Fitting a helical minibinder to a HicA toxin

A site that mixes exposed hydrocarbon with charged and polar groups asks two things of a binder: cover the greasy side chains, and replace the hydrogen bonds their neighbours lose when water is pushed aside. The target here, a type II toxin-antitoxin HicA family toxin from Pasteurellaceae, has such a site. All the structures and binding effects below are computed, and none has been measured.

The target sequence: MFTRITPLTYKEVTSALKRLGFEIKSKTATAHEQWIRVDDRGKFLVTVDKHISPFDKVLIQAMARQAGLSTKAFFKECKSKK

The starting binder: MKRKKKIIKALKKLFKELRKRDRKKSIKILKELFKMAKKEKDDPQVQKVLELLKDIRKKLKKHKGKFNKHSVRQIDTLIYTAIEALEQ

The two are predicted to dock like this:
């Protein structure tokens, strides 16, 4: 149940988001990247700022909630070697 | 309606005080944000904001003797996310 959360890199997070079906918006007016997935449950929007990478536990927890996942599931996906 | 706009205004004010590195005003505004958000805790958008306010509080607690640009940027990202949650 409990997984030790270590910092995640920008690549680990964005690669996971791509595998989870998120796409980066083609137009952003800010430094914050908007990663979007729309499915039958709704629209999910994850805010990513590469300048604060590596992301610590607090930031990982926030991104997981935005992605609609438990922290454990999100972290495991980020650590996937694919 | 009116409560959400008030929360957004306070989030923008927190944003401003953090850029000034004014820790005392930032903590004061954060306490007011919790107060306002708890009154609307049944609203799913406000529930997302409440979780982000908890994250912001955790970050502010870690700045015992240092309030640097990197830490401020992390908190800025959380504030931005909270504003987006209310506008989405």
């Amino acid at each position: 149940m409990f997984t030790r959360i270590t910092p995640l890199t920008y690549k680990e997070v964005t690669s996971a988001l791509k595998r989870l079906g998120f796409e980066i918006k083609s137009k952003t007016a800010t430094a914050h990247e908007q990663w979007i997935r729309v499915d039958d449950r709704g629209k999910f929007l994850v805010t990513v700022d590469k300048h604060i990478s590596p992301f610590d536990k607090v930031l990982i927890q926030a991104m997981a909630r935005q992605a609609g996942l438990s922290t454990k599931a999100f972290f495991k996906e980020c650590k996937s070697k694919k | 309606m009116k409560r959400k706009k008030k929360i957004i205004k306070a989030l923008k004010k927190l944003f401003k005080e953090l850029r000034k590195r004014d820790r005392k005003k930032s903590i004061k505004i954060l306490k007011e944000l919790f107060k306002m958000a708890k009154k609307e805790k049944d609203d799913p958008q406000v529930q997302k904001v409440l979780e982000l306010l908890k994250d912001i509080r955790k970050k502010l607690k870690k700045h015992k003797g240092k309030f640097n640009k990197h830490s401020v940027r992390q908190i800025d990202t959380l504030i931005y996310t909270a504003i987006e949650a209310l506008e989405q």

The binder faces the toxin with helices 3 and 4. Each round alters the running best, initially this starting design, and is compared with it. Residues are the binder's unless marked as the target's.

Round 1 tries L52I+D55P+Y80R+T81A. L52 grazes target A62 and R65, while D55 touches target V58 and forms a salt bridge with target R65. Y80 lies against target H32 and T47 and hydrogen bonds to target Q34, and T81 meets target Q66. The set is predicted to impair binding severely, and no reliable complex emerges. Proline probably disrupts helix 3, though no change is isolated.

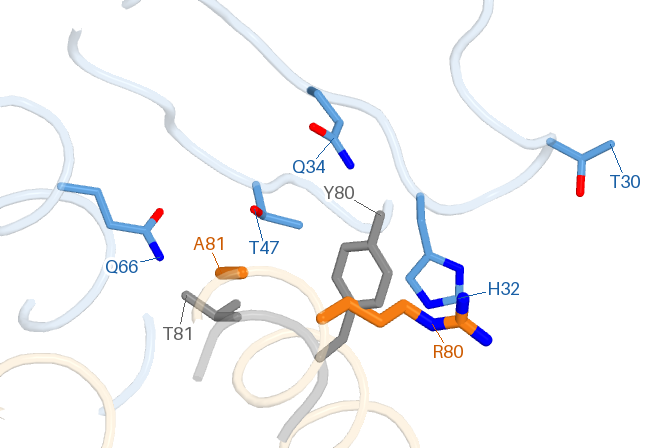
Y80R+T81A near target H32, Q34, T47 and Q66, with old side chains gray, new ones orange and target residues blue. Each close-up shows one of several predicted models, with close polar atoms joined by dashes; the description keeps to bonds found in a majority of the models.

Round 2 makes L78F on helix 4, where leucine rests on target L59. This is expected to reduce affinity. The ring reaches target V58, L59 and A62, but D55 leaves target V58 and nearby hydrogen bonds rearrange. Its bulk may shift how the helices sit.

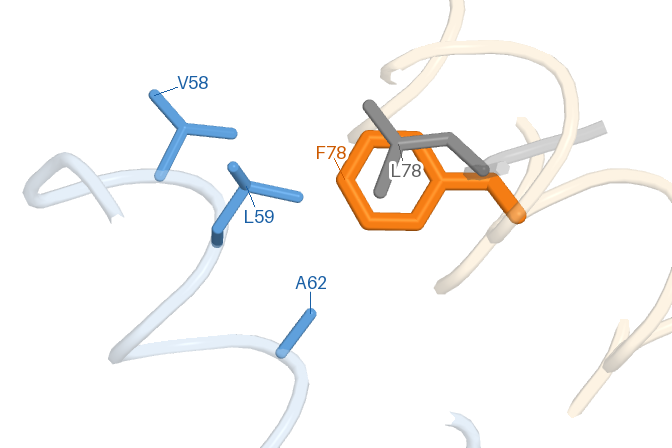
L78F beside target V58, L59 and A62.

In round 3, Y80Q replaces the tyrosine that meets target H32, Q34 and T47. The change is predicted to be very harmful. Glutamine keeps only the contact with target H32, suggesting that a flexible amide cannot replace the broad ring and its hydroxyl.

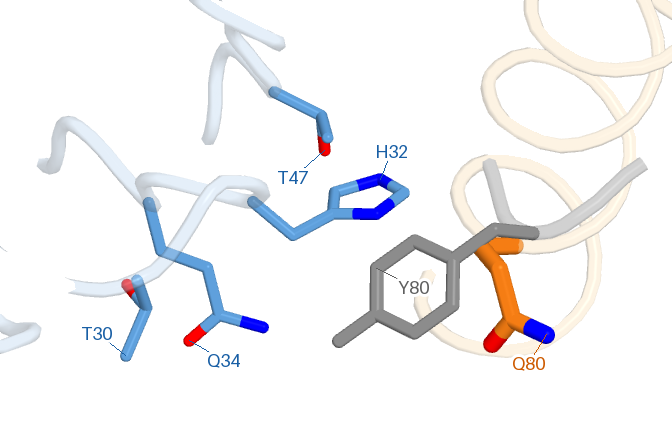
Y80Q among target T30, H32, Q34 and T47.

Round 4 combines E51S+D55L+K59Y+T81A. E51 and D55 engage target R65, K59 pairs with target D56 and touches target V58, and T81 meets target Q66. Together they are predicted to be deleterious. L55 covers target V58, Q61 and A62, and Y59 hydrogen bonds to target D56, while S51 and A81 make little contact. Removing the acids beside the target's arginine may outweigh the added packing.

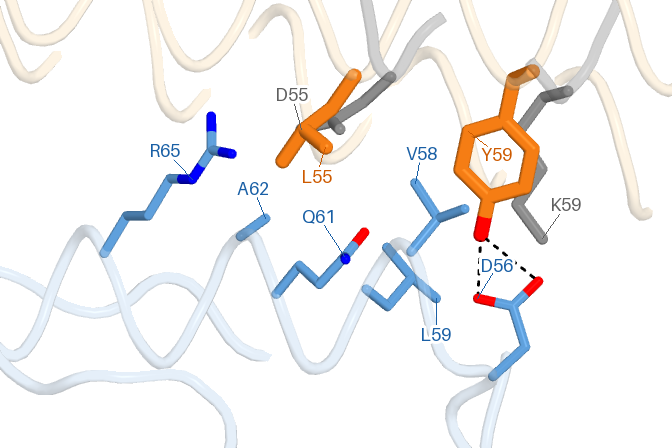
D55L+K59Y with target D56, V58, L59, Q61, A62 and R65.

Round 5 tests R73K. The arginine forms a salt bridge with target D49, hydrogen bonds to target H51 and leans on target I52. The swap is predicted to impair binding. Lysine retains only the contact with target I52, so charge alone seems insufficient without arginine's reach and flat, hydrogen-bonding tip.

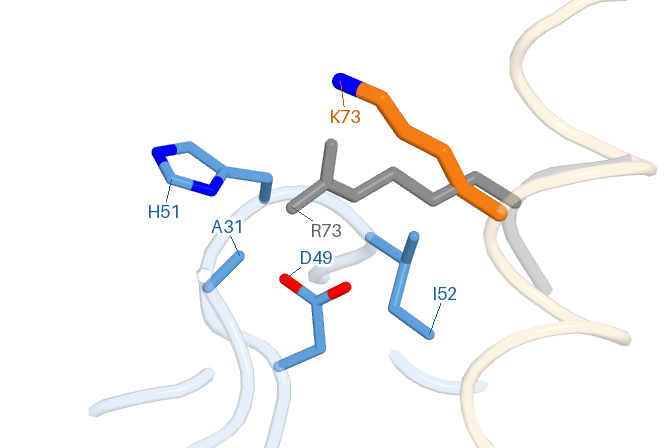
R73K beside target D49, H51 and I52.

Round 6 brings E51K+Q74L+Y80A+T81S. E51 touches target R65, Q74 covers target I52 and L59, Y80 spans target H32, Q34 and T47, and T81 meets target Q66. The combination is expected to reduce affinity sharply and gives no dependable binding geometry. Losing the tyrosine is a plausible contributor, given round 3.

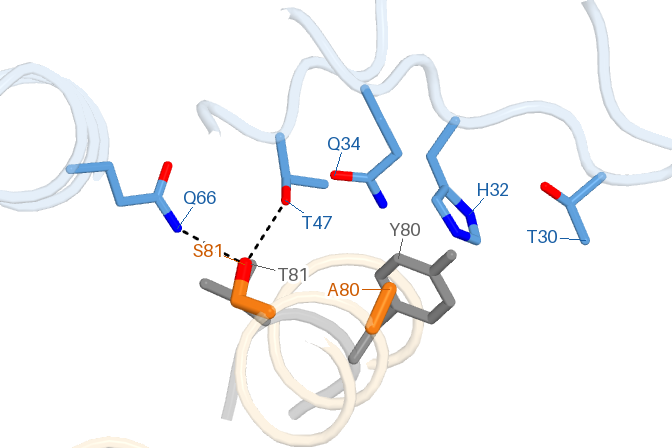
Y80A+T81S near target H32, Q34, T47 and Q66.

Round 7 takes Q74L alone, replacing the glutamine over target I52 and L59. It is predicted to be strongly deleterious, and the binder cannot be placed with confidence. Leucine looks suited to these greasy neighbours, but its branched shape may fit poorly, or the polar amide may be needed.

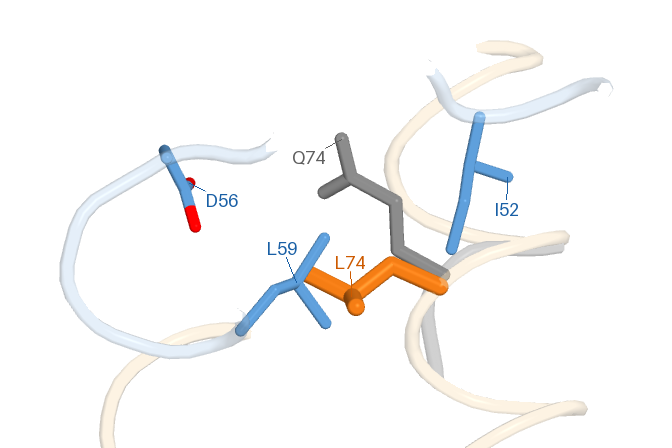
Q74L laid onto the earlier design's pose, with target I52, D56 and L59.

Round 8 tries K58R+K59Y+L78M+Y80F. Both lysines touch target V58, K59 also pairs with target D56, L78 meets target L59, and Y80 hydrogen bonds to target Q34. These changes are predicted to impair binding greatly, leaving no trustworthy contacts to inspect. Phenylalanine lacks tyrosine's hydroxyl, which is one possible cause among several.

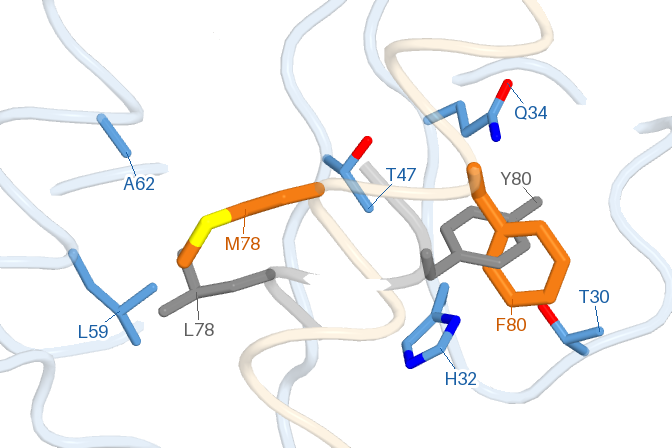
Y80F+L78M with target H32, Q34, T47, L59 and A62.

Round 9 applies D55H+K59M+R73H+Y80I. The first three old residues form salt bridges with target R65, D56 and D49, respectively, and Y80 lies on target H32 and T47. The set is predicted to be highly harmful. Docking becomes uncertain, plausibly because the charge pairs and the tyrosine go together.

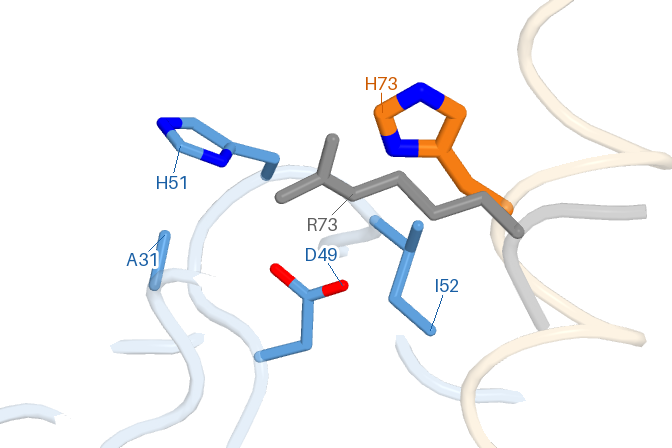
R73H near target D49, H51 and I52.

Round 10 makes L52K, at a helix 3 leucine that only brushes target A62 and R65. The change is expected to reduce affinity greatly, with no convincing complex. Such light contacts explain little, although lysine could disturb the binder's own packing or repel target R65.

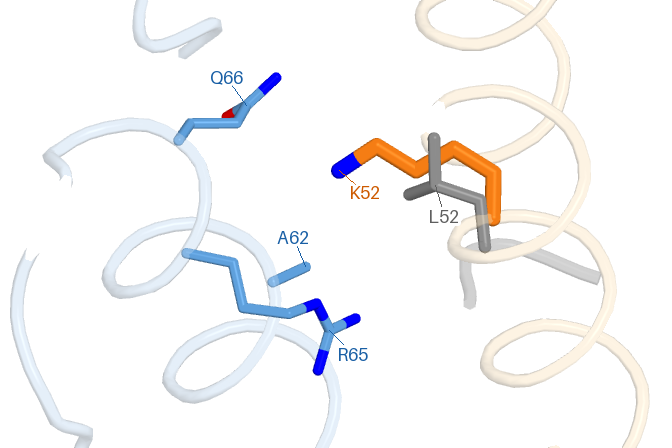
L52K beside target A62, R65 and Q66.

Round 11 combines E51F+D55W+R73L+Q74I. The acids face target R65, R73 engages target D49, H51 and I52, and Q74 covers target I52 and L59. This is predicted to be severely deleterious, and the binder's position is unresolved. Hydrophobic replacements probably leave the target's charges without partners.

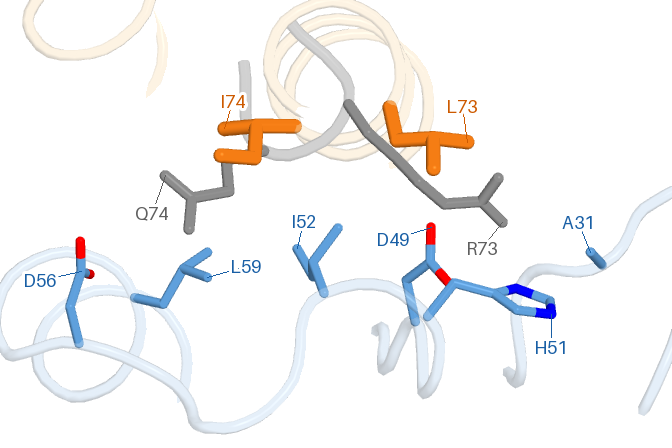
R73L+Q74I among target D49, H51, I52, D56 and L59.

In round 12, T77Q replaces a threonine that hydrogen bonds to target H32 and D49 and sits against target I52. Glutamine is predicted to impair binding heavily. No reliable arrangement appears, perhaps because the longer side chain has too little room.

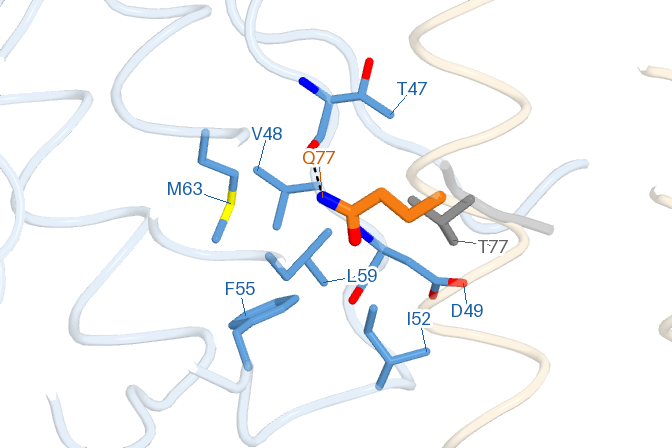
T77Q near target T47, D49, I52 and L59.

Round 13 takes T81A alone, trimming the threonine against target Q66. It is predicted to improve binding and joins the running best. Alanine only skims target T47 and Q66, while Y80 and E84 gain packing against target Q34. A smaller side chain may let this end of helix 4 settle better, even though T77 loses its hydrogen bonds to target H32 and D49.

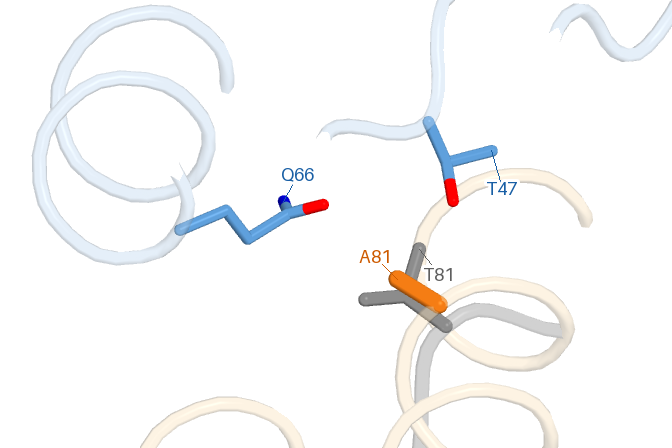
T81A beside target T47 and Q66.

Round 14 tests H70R, where histidine rests on target I52. The change is predicted to be neutral and is not kept. Arginine adds hydrogen bonds to the backbone of target I52 and P54, but Y80 slips off target T47, possibly cancelling the gain.

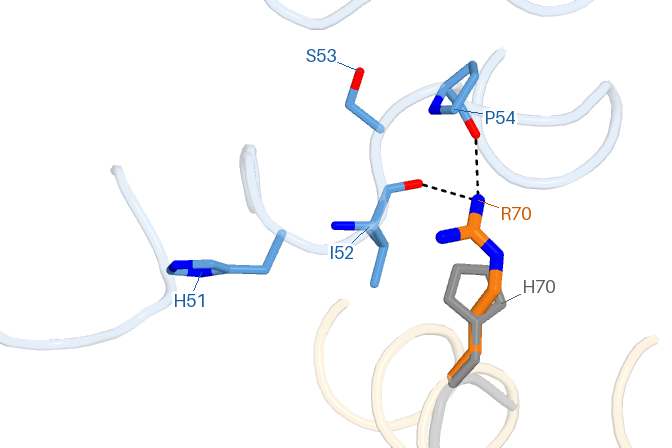
H70R with target H51, I52, S53 and P54.

Round 15 makes Q74K at the glutamine covering target I52 and L59. Lysine is expected to reduce affinity. It keeps those contacts and adds a salt bridge to target D56, but Y80 loses target T47 and Q88 loses target L45. The new pair may not repay the cost of partly burying a charge.

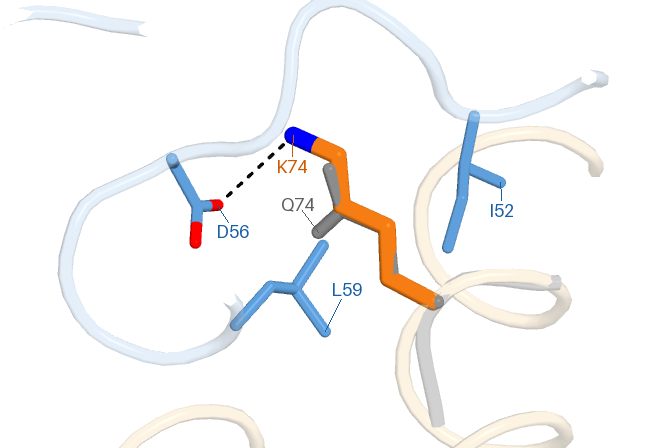
Q74K near target I52, D56 and L59.

Round 16 tries L60F, at a helix 3 position with no persistent target contact. It is predicted to be harmless but offers no gain, so leucine stays. The ring makes no lasting contact either, which probably explains the tolerance.

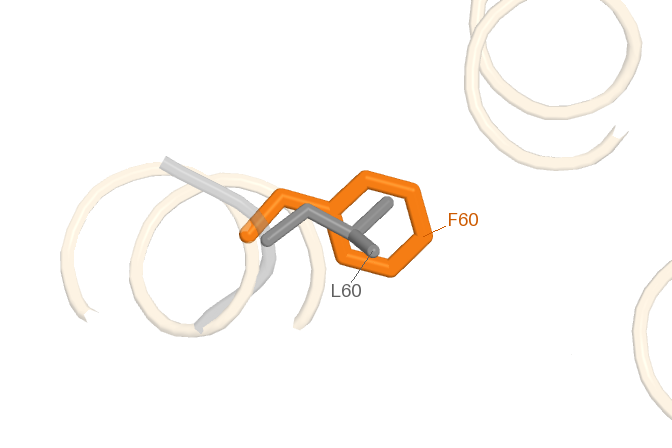
L60F, with no target residue close enough to draw.

Round 17 brings F15R+K48L+K59Y+H70R. F15, on helix 1, has no stable target contact, and K48, on helix 3, grazes target K43. K59 engages target D56 and V58, and H70 touches target I52. The set is predicted to be beneficial, and all four changes join T81A in the running best.

L48 now lies against target R65, and Y59 hydrogen bonds to target D56 while covering target V58 and L59. R70 reaches the backbone of target I52 and P54, R15 brushes target H32, and D76 gains a hydrogen bond to that histidine. Since H70R alone is predicted to be neutral, the added packing is a plausible source of the gain, but no single change can claim it.

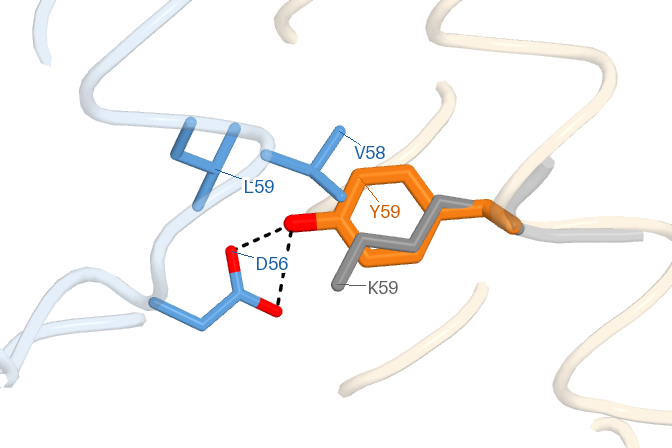
K59Y beside target D56, V58 and L59.

In round 18, L48F enlarges the leucine lying against target R65. This is predicted to be harmful. The ring touches target R65 and Q66, and K58 is no longer close to the like charge of target R65. Both look favourable, so the contacts do not explain the result.

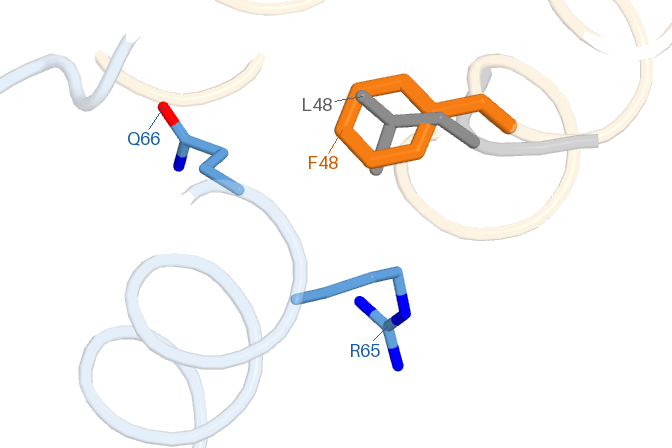
L48F with target R65 and Q66.

Round 19 makes F67Y, at a loop residue without a lasting target contact. It is expected to leave affinity about the same and is not carried forward. Tyrosine also stays off the interface, and K58 loses its contact with target V58 at little apparent cost.

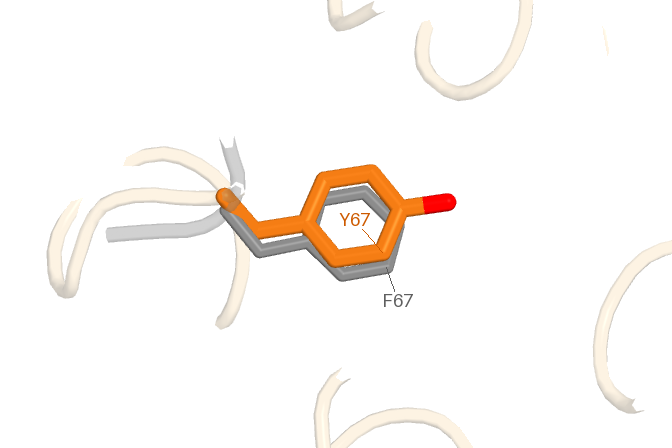
F67Y, with no target residue near enough to show.

The best design overall comes from round 17 and carries F15R+K48L+K59Y+H70R+T81A. It is predicted to bind far better than the start, through a confidently modelled interface.

Its sequence: MKRKKKIIKALKKLRKELRKRDRKKSIKILKELFKMAKKEKDDPQVQLVLELLKDIRKYLKKHKGKFNKRSVRQIDTLIYAAIEALEQ

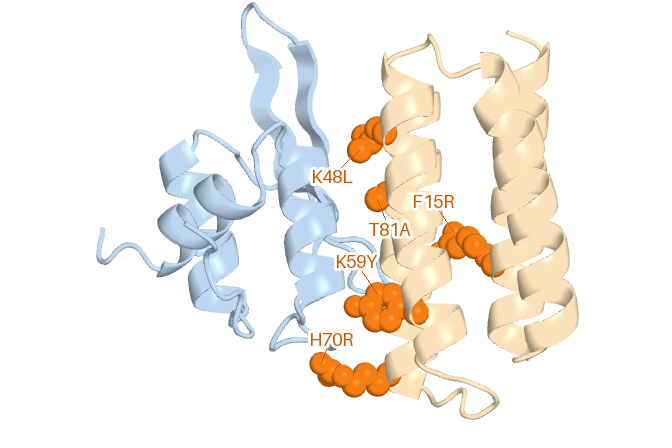
The final complex, with the target pale blue, the binder pale orange and side chains that differ from the start as orange spheres.

On helix 4, the predictions favour arginine at 73 for target D49 and H51, glutamine at 74 over target I52 and L59, and tyrosine at 80 across target H32, Q34 and T47. Around them, they prefer modest sizes: threonine at 77, leucine at 78 and alanine at 81. On helix 3, they favour keeping leucine at 52. Acids at 51 and 55 and leucine at 48, all facing target R65, also feature in the preferred design, as do tyrosine at 59 by target D56 and arginine at 70 on helix 4, though their support comes mainly from combined changes.

The predictions disfavour phenylalanine at 48 or 78, lysine at 52, 73 or 74, leucine at 74, glutamine at 77 or 80, and wholesale replacement of polar contacts with hydrophobic ones. In these models, an extra contact is often worth less than preserving the fit of the side chains around it.